Tuning a minibinder against a cupin protein

The target is a cupin domain-containing protein from Microbacteriaceae. Its site combines strands bearing hydrophobic residues and histidines with neighbouring loops, and a helical, 69-residue binder meets it mainly through its third helix.

Target sequence: MNDGQGTAAISIIEDVRAGSPLPAEGMGHATVLAHPDVRIVVLSFAAGHILPGHSAPFPLLMQALDGELVVRTAEQEIALRPGAVLRLDAALRHEVEAVIDSRLMLTLMTKK

Starting binder: SKREQAKKFAEYLKEKHPEIAKEVEEFLKENPGATENQIDSYRIAVLMAFMQLDDELYEEVKEFLKENQ

Predicted complex (target, then binder):
Amino acid sequence: MNDGQGTAAISIIEDVRAGSPLPAEGMGHATVLAHPDVRIVVLSFAAGHILPGHSAPFPLLMQALDGELVVRTAEQEIALRPGAVLRLDAALRHEVEAVIDSRLMLTLMTKK
Amino acid sequence: SKREQAKKFAEYLKEKHPEIAKEVEEFLKENPGATENQIDSYRIAVLMAFMQLDDELYEEVKEFLKENQ
Repeated sequence: MNDGQGTAAISIIEDVRAGSPLPAEGMGHATVLAHPDVRIVVLSFAAGHILPGHSAPFPLLMQALDGELVVRTAEQEIALRPGAVLRLDAALRHEVEAVIDSRLMLTLMTKK
Repeated sequence: SKREQAKKFAEYLKEKHPEIAKEVEEFLKENPGATENQIDSYRIAVLMAFMQLDDELYEEVKEFLKENQ
């Protein structure tokens, strides 16, 4: 499946989950859209998997496509379910745990 | 092992992207008990988080992953 890379004026991703099967263990990933100013990635978590703490150099949005995740920062623990949008500042360290099998969409805002 | 792959990844990045290499090295030191799946997912997350900084990094990482599966 192509990663949607390009500079076209209009891009559509008909089904963001199409290339993101849930793994038996751990975490899978797929880039579903890549433009100079935005990248969309889907991370697929097996239940119980913890993505260890890290940060990104740009702000990002997190949305659960299905399942349920917990996003932890130094100051907060946030349950993330389908329908919610979580925005993290650039450089904010966080970890992500899947309570059940989950797919997490990340929108990375990559332009200054 | 995933730990050895992550060490090689950090070494690969040291000259052009020392800030990313340092992040990976510190993770490995601070998390000696991390599972193979945790290390692999961490590496993916760092790649996704930092590859947007420039196109050169993106292409270098793709070539490294092909050569060091």

Every structure and every effect on binding here is computed by a prediction model, not measured. Each mutant is compared with the parent sequence, the best design so far, and all swaps are in the binder.

Does Arg43→Met make the binder bind better? Arg43, in helix 3, has no steady contact with the target.

Result: Yes, predicted binding rises sharply, and this mutant becomes the parent sequence. Met43 makes no steady contact either, so any benefit is presumably indirect, perhaps through the binder's own packing.

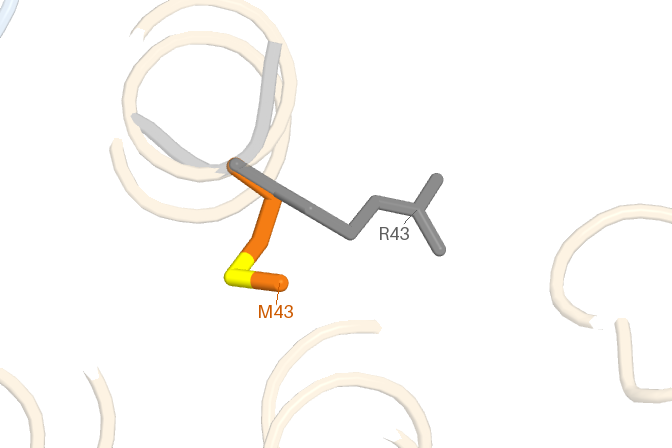
Arg43→Met, with the old side chain gray and the new one orange; target residues, blue in these close-ups, are too distant to appear. Throughout, dashed lines are the polar contacts of just the one model drawn; the description keeps to bonds found in a majority of the models.

Should Ser41→Lys with Ala49→Leu and Phe50→Ile count as a gain? In helix 3, Ser41 rests against the target's Met27 and hydrogen-bonds to its His49, while Ala49 touches target Ala56 and Phe50 target Pro57.

Result: No, it loses heavily in predicted binding. The model cannot place the binder reliably. Larger side chains at 41 and 49 may crowd the interface, but no single swap can be blamed.

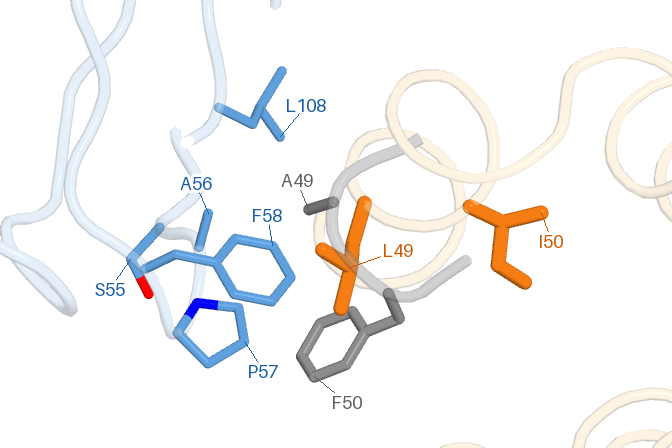
Ala49→Leu and Phe50→Ile near target Ala56, Pro57 and Phe58.

Is binding lost with Met51→Gln and Gln52→Gly? Both helix 3 residues lie against the target's Arg39; Gln52 also hydrogen-bonds to it and touches target Phe58 and Thr110.

Result: No, predicted binding is roughly preserved, and the parent sequence stays. Gln51 still meets Arg39, while Gly52 only grazes the old partners, suggesting that the Gln52 side chain is dispensable here.

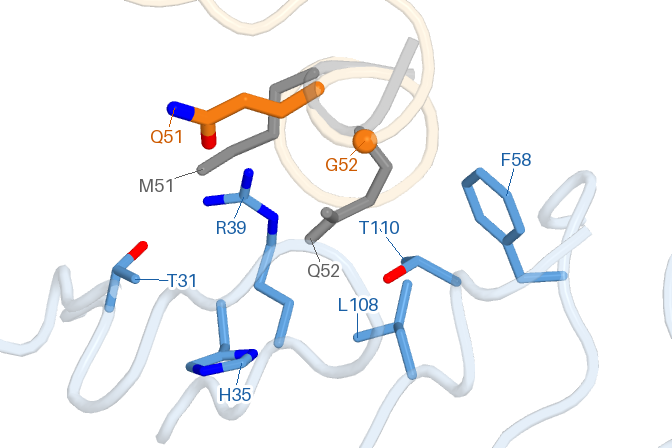
Met51→Gln and Gln52→Gly near target Arg39, Phe58 and Thr110.

Any penalty from Ser41→Asn alone? This replaces the small hydroxyl side chain beside the target's Met27 and His49.

Result: Yes, a large predicted penalty, with no dependable binding position. Asparagine can hydrogen-bond too, so serine's size and geometry probably matter more than polarity alone.

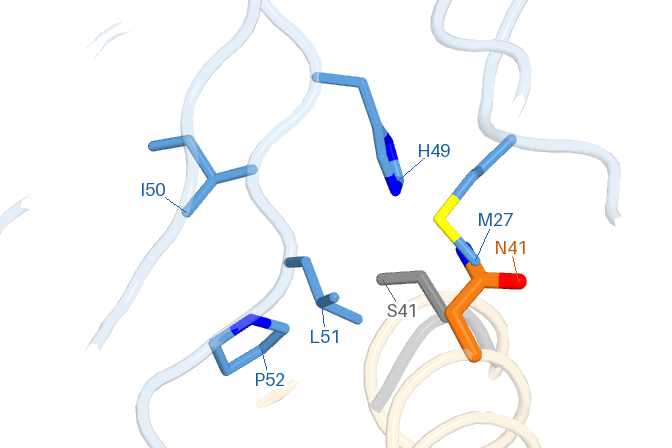
Ser41→Asn near target Met27 and His49.

Would Met48→Val, Leu53→Gln and Glu59→Ala loosen the grip? In helix 3, Met48 touches the target's His29 and Val41, and Leu53 currently touches its Phe58. Glu59, in helix 4, has no steady partner.

Result: No, the modelled grip stays about the same, so nothing is adopted. Val48 meets target Val41 and Leu108, Gln53 keeps Phe58, and Ala59 stays clear. A shorter hydrophobic side chain seems acceptable at 48.

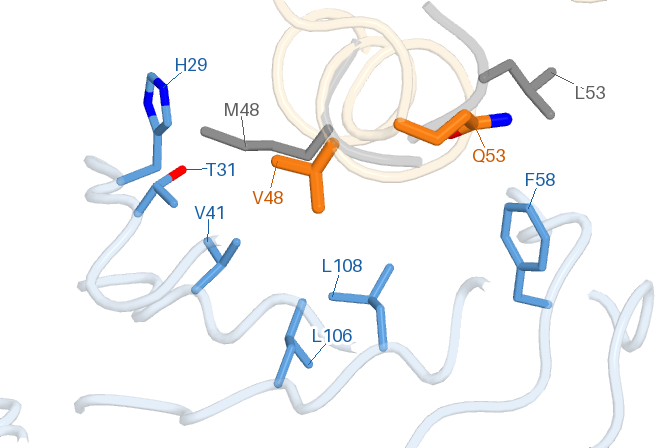
Met48→Val and Leu53→Gln near target Val41, Phe58 and Leu108.

Do Ser41→Asp and Tyr42→Asp improve binding? Next to Ser41 and its bond to target His49, Tyr42 lies against the target's Pro52 and His54.

Result: No, predicted binding is far worse, and the binder's placement becomes uncertain. Losing an aromatic surface and burying negative charge could both be costly.

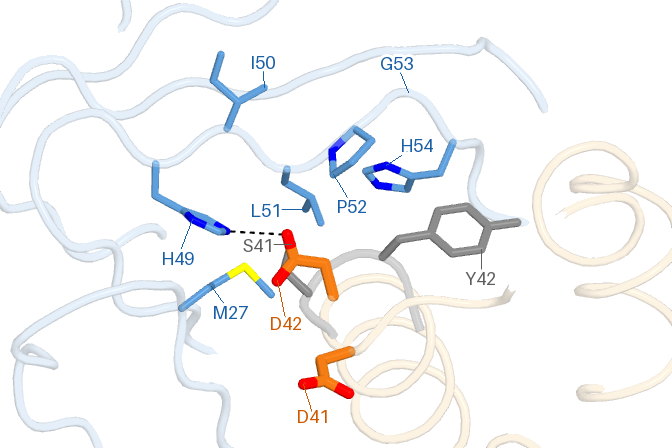
Ser41→Asp and Tyr42→Asp near target His49, Pro52 and His54.

Is Ile44→Glu with Leu53→Thr a gain-of-binding mutant? Ile44, in helix 3, covers the target's Met27 and His29, and Leu53 touches its Phe58.

Result: No, the predicted loss is large, and no trustworthy complex emerges. Since position 53 accepted glutamine, a charge against Met27 is the likelier cause, though threonine also suits helices poorly.

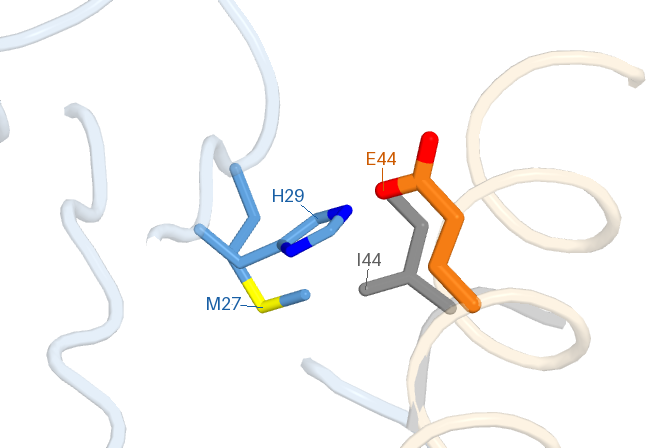
Ile44→Glu near target Met27 and His29.

Is binding lost with Ser41→Thr and Tyr42→Asp? The parent's residues contact the target's Met27, His49, Pro52 and His54.

Result: Yes, predicted binding falls steeply, with the docking again unresolved. Threonine keeps a hydroxyl, but the accompanying aspartate prevents us from judging it alone.

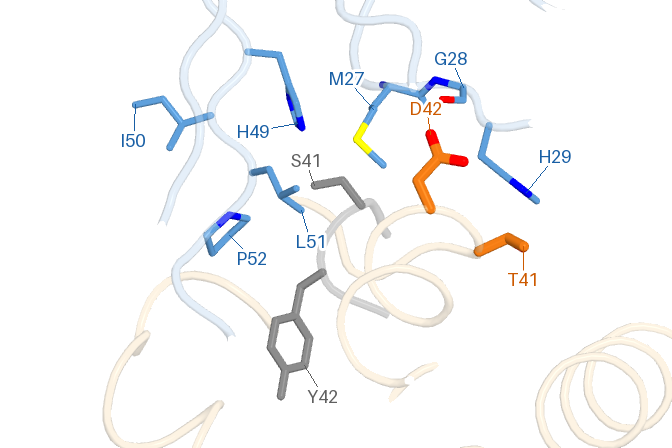
Ser41→Thr and Tyr42→Asp, overlaid on the parent's pose, near target Met27, His49 and Pro52.

Any penalty from Ser41→Gln, Met51→Gln and Leu53→Gly? These residues meet the target's Met27 and His49, its Arg39, and its Phe58, respectively.

Result: Yes, a heavy one is predicted, and the model finds no convincing arrangement. Gln51 was tolerated earlier, so suspicion falls on crowding at 41 or on glycine weakening the helix.

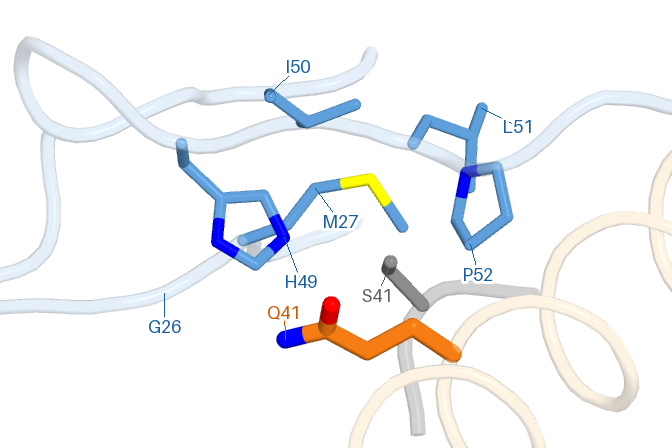
Ser41→Gln near target Met27 and His49.

Would Asn37→Glu loosen the grip? Asn37, early in helix 3, sits against the target's loop residues Glu25 and Gly26.

Result: Yes, the modelled grip loosens. Glu37 keeps Gly26 but brings its negative charge close to Glu25, which probably repels it.

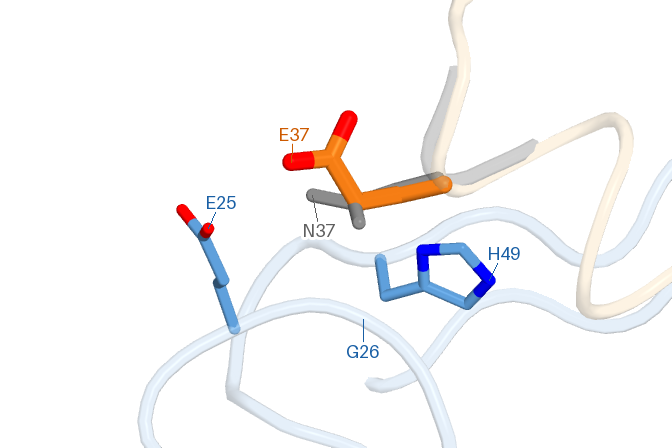
Asn37→Glu near target Glu25 and Gly26.

Does Glu23→Gln improve binding? Glu23, in helix 2, forms a salt bridge with the target's Arg93.

Result: No, predicted binding stays about level, and the swap is left behind. Gln23 instead hydrogen-bonds to the backbone of target Ser55. Either that compensates or the salt bridge contributes little.

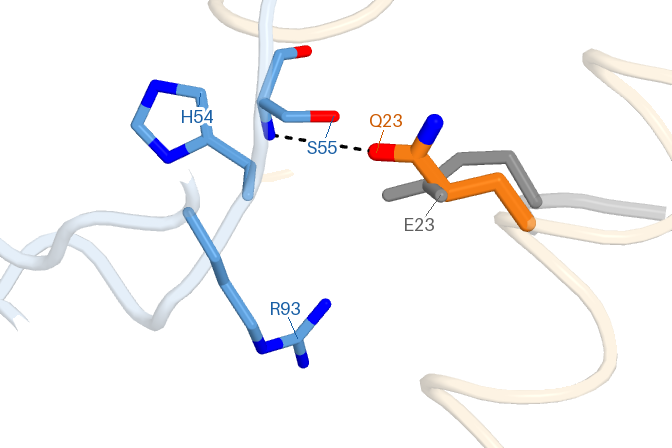
Glu23→Gln near target Ser55 and Arg93.

Should Ala45→Tyr be considered a gain? Ala45, midway along helix 3, nestles against the target's Leu51 and His54.

Result: No, it loses predicted binding. Tyr45 adds contact with target Leu106 and a hydrogen bond to the Ser55 backbone, but the binder shifts. Despite other new contacts, Asn37, Tyr42 and Ala49 lose target Gly26, Pro52 and Ala56, respectively. The ring seems to find room at its neighbours' expense.

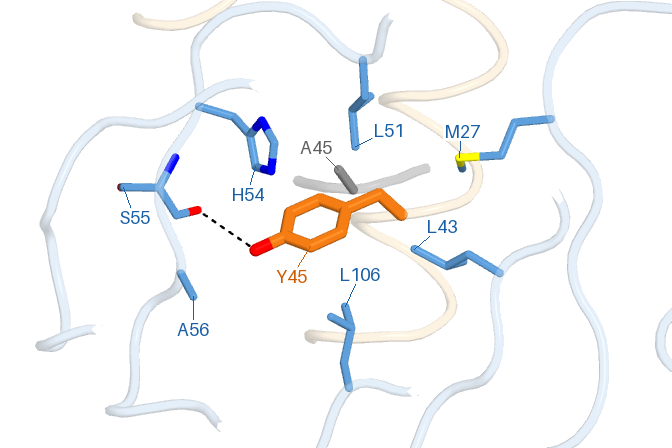
Ala45→Tyr near target Leu51, His54, Ser55 and Leu106.

Is binding lost with Gln38→Glu and Met48→Leu? In helix 3, Gln38 touches the target's Pro52, and Met48 its His29 and Val41.

Result: No, predicted binding is gained, and both swaps enter the parent sequence. Glu38 keeps Pro52, and Leu48 keeps Val41. The binder shifts, bringing Ala49 and Gln52 onto target Pro57 and Met51 onto Val41, while the Arg93 salt bridge and some packing are lost. The new seating may explain the gain, which belongs to the pair.

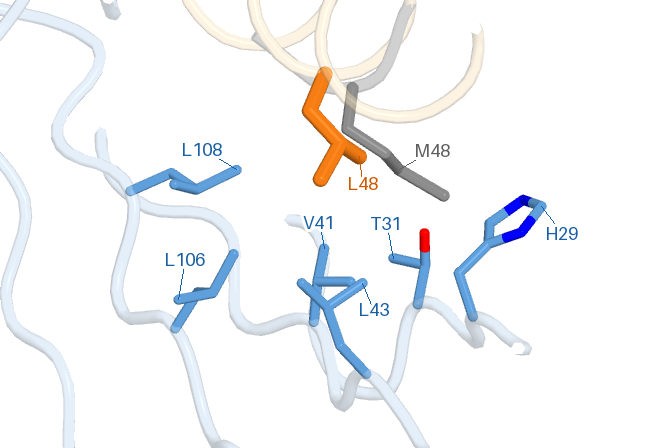
Met48→Leu near target His29 and Val41.

Any penalty from Ala6→Leu, Val61→Ala and Gln69→Pro? These lie in helix 1, helix 4 and the tail, none steadily touching the target.

Result: None; the prediction is a bonus, and all three are carried forward. The new residues also stay off the target, so contacts do not explain the improvement.

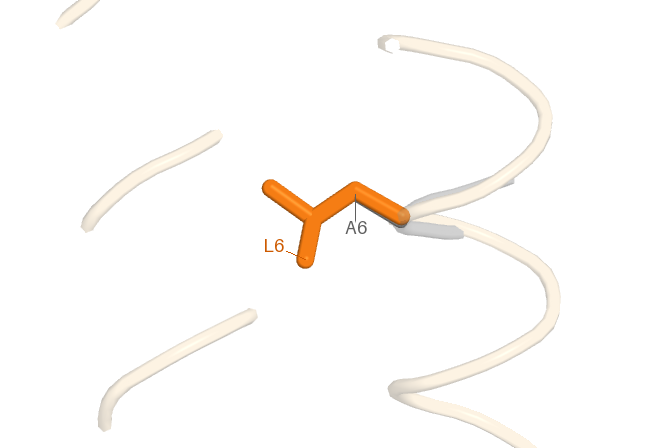
Ala6→Leu, with no target residue near enough to draw.

Would reverting Leu48→Met loosen the grip? Leu48 now sits against the target's Val41 and Leu108.

Result: No, the modelled grip is much the same, and leucine stays. Met48 also reaches target Leu43 and Leu106, without evident benefit. This hydrophobic patch appears to accept several shapes.

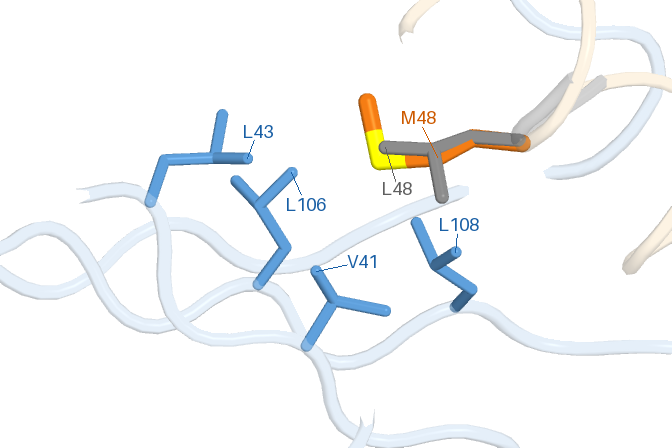
Leu48→Met near target Val41, Leu43, Leu106 and Leu108.

Does Tyr58→Ile improve binding? The binder's Tyr58, in helix 4, only brushes the target's Thr31.

Result: No, predicted binding is far worse. Ile58 grazes target Arg39; elsewhere Met51 gains target Leu108 and Asn37 loses a hydrogen bond to target Glu25. These small changes hardly explain the drop, and the ring may instead support the binder's fold.

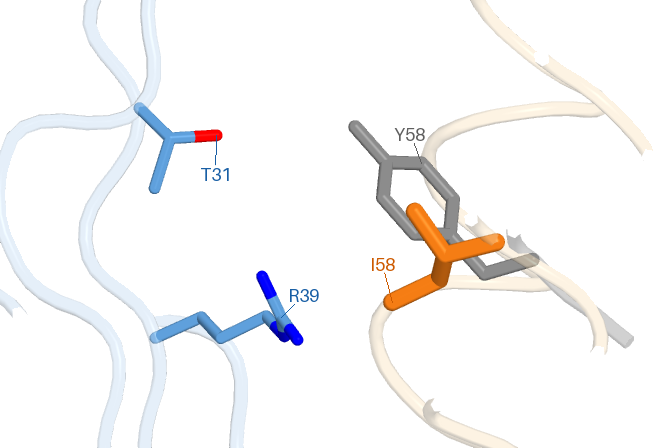
Tyr58→Ile near target Thr31 and Arg39.

Should Ala45→Gly count as a gain? In the present parent sequence, the methyl group of Ala45 rests on the target's His54.

Result: No, it suffers a large predicted loss. Gly45 scarcely reaches His54 and probably destabilizes the helix. With tyrosine also unfavorable, alanine looks well sized for this spot.

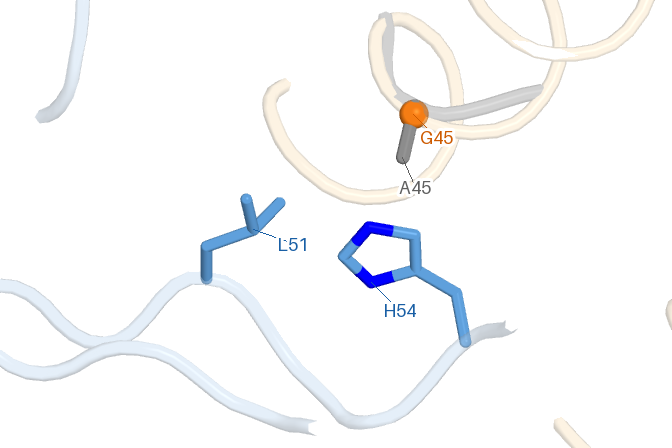
Ala45→Gly near target Leu51 and His54.

The best design carries Ala6→Leu, Gln38→Glu, Arg43→Met, Met48→Leu, Val61→Ala and Gln69→Pro. Its interface is confidently modelled, and its predicted binding is far better than the starting binder's.

Final binder: SKREQLKKFAEYLKEKHPEIAKEVEEFLKENPGATENEIDSYMIAVLLAFMQLDDELYEEAKEFLKENP

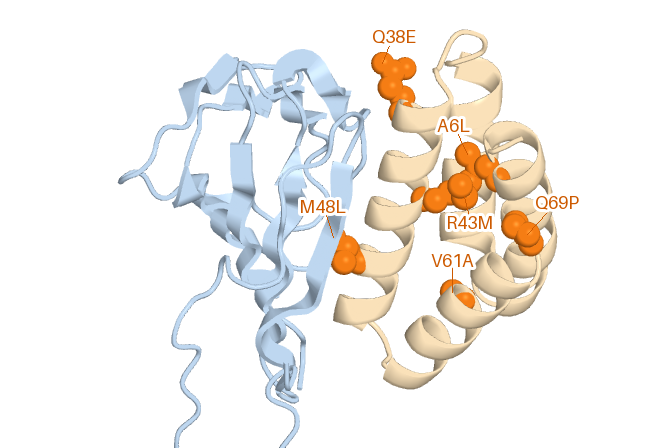
The final complex, with the target pale blue, the binder pale orange and side chains differing from the start as orange spheres.

What does this target want? The predictions favor a closely seated helix 3, with serine at 41 bonding to target His49 and alanine at 45 against target His54. They favor a hydrophobic residue at 48 over target Val41 and Leu108, and neutral asparagine at 37 beside target Glu25. Tyr42 on target Pro52 and His54, and Ile44 on target Met27 and His29, look worth keeping, though neither was changed alone.

The binder's positions 23 and 51 to 53 seem more forgiving, although they were tested before the final seating, in which Gln52 bonds to the target's backbone and binder Asp55 pairs with target Arg39 and Lys112. Away from the main contacts, the predictions favor Met43 and Tyr58. They disfavor enlarging 41, putting tyrosine or glycine at 45, and placing acidic side chains at 37 or, less certainly, at 42 and 44.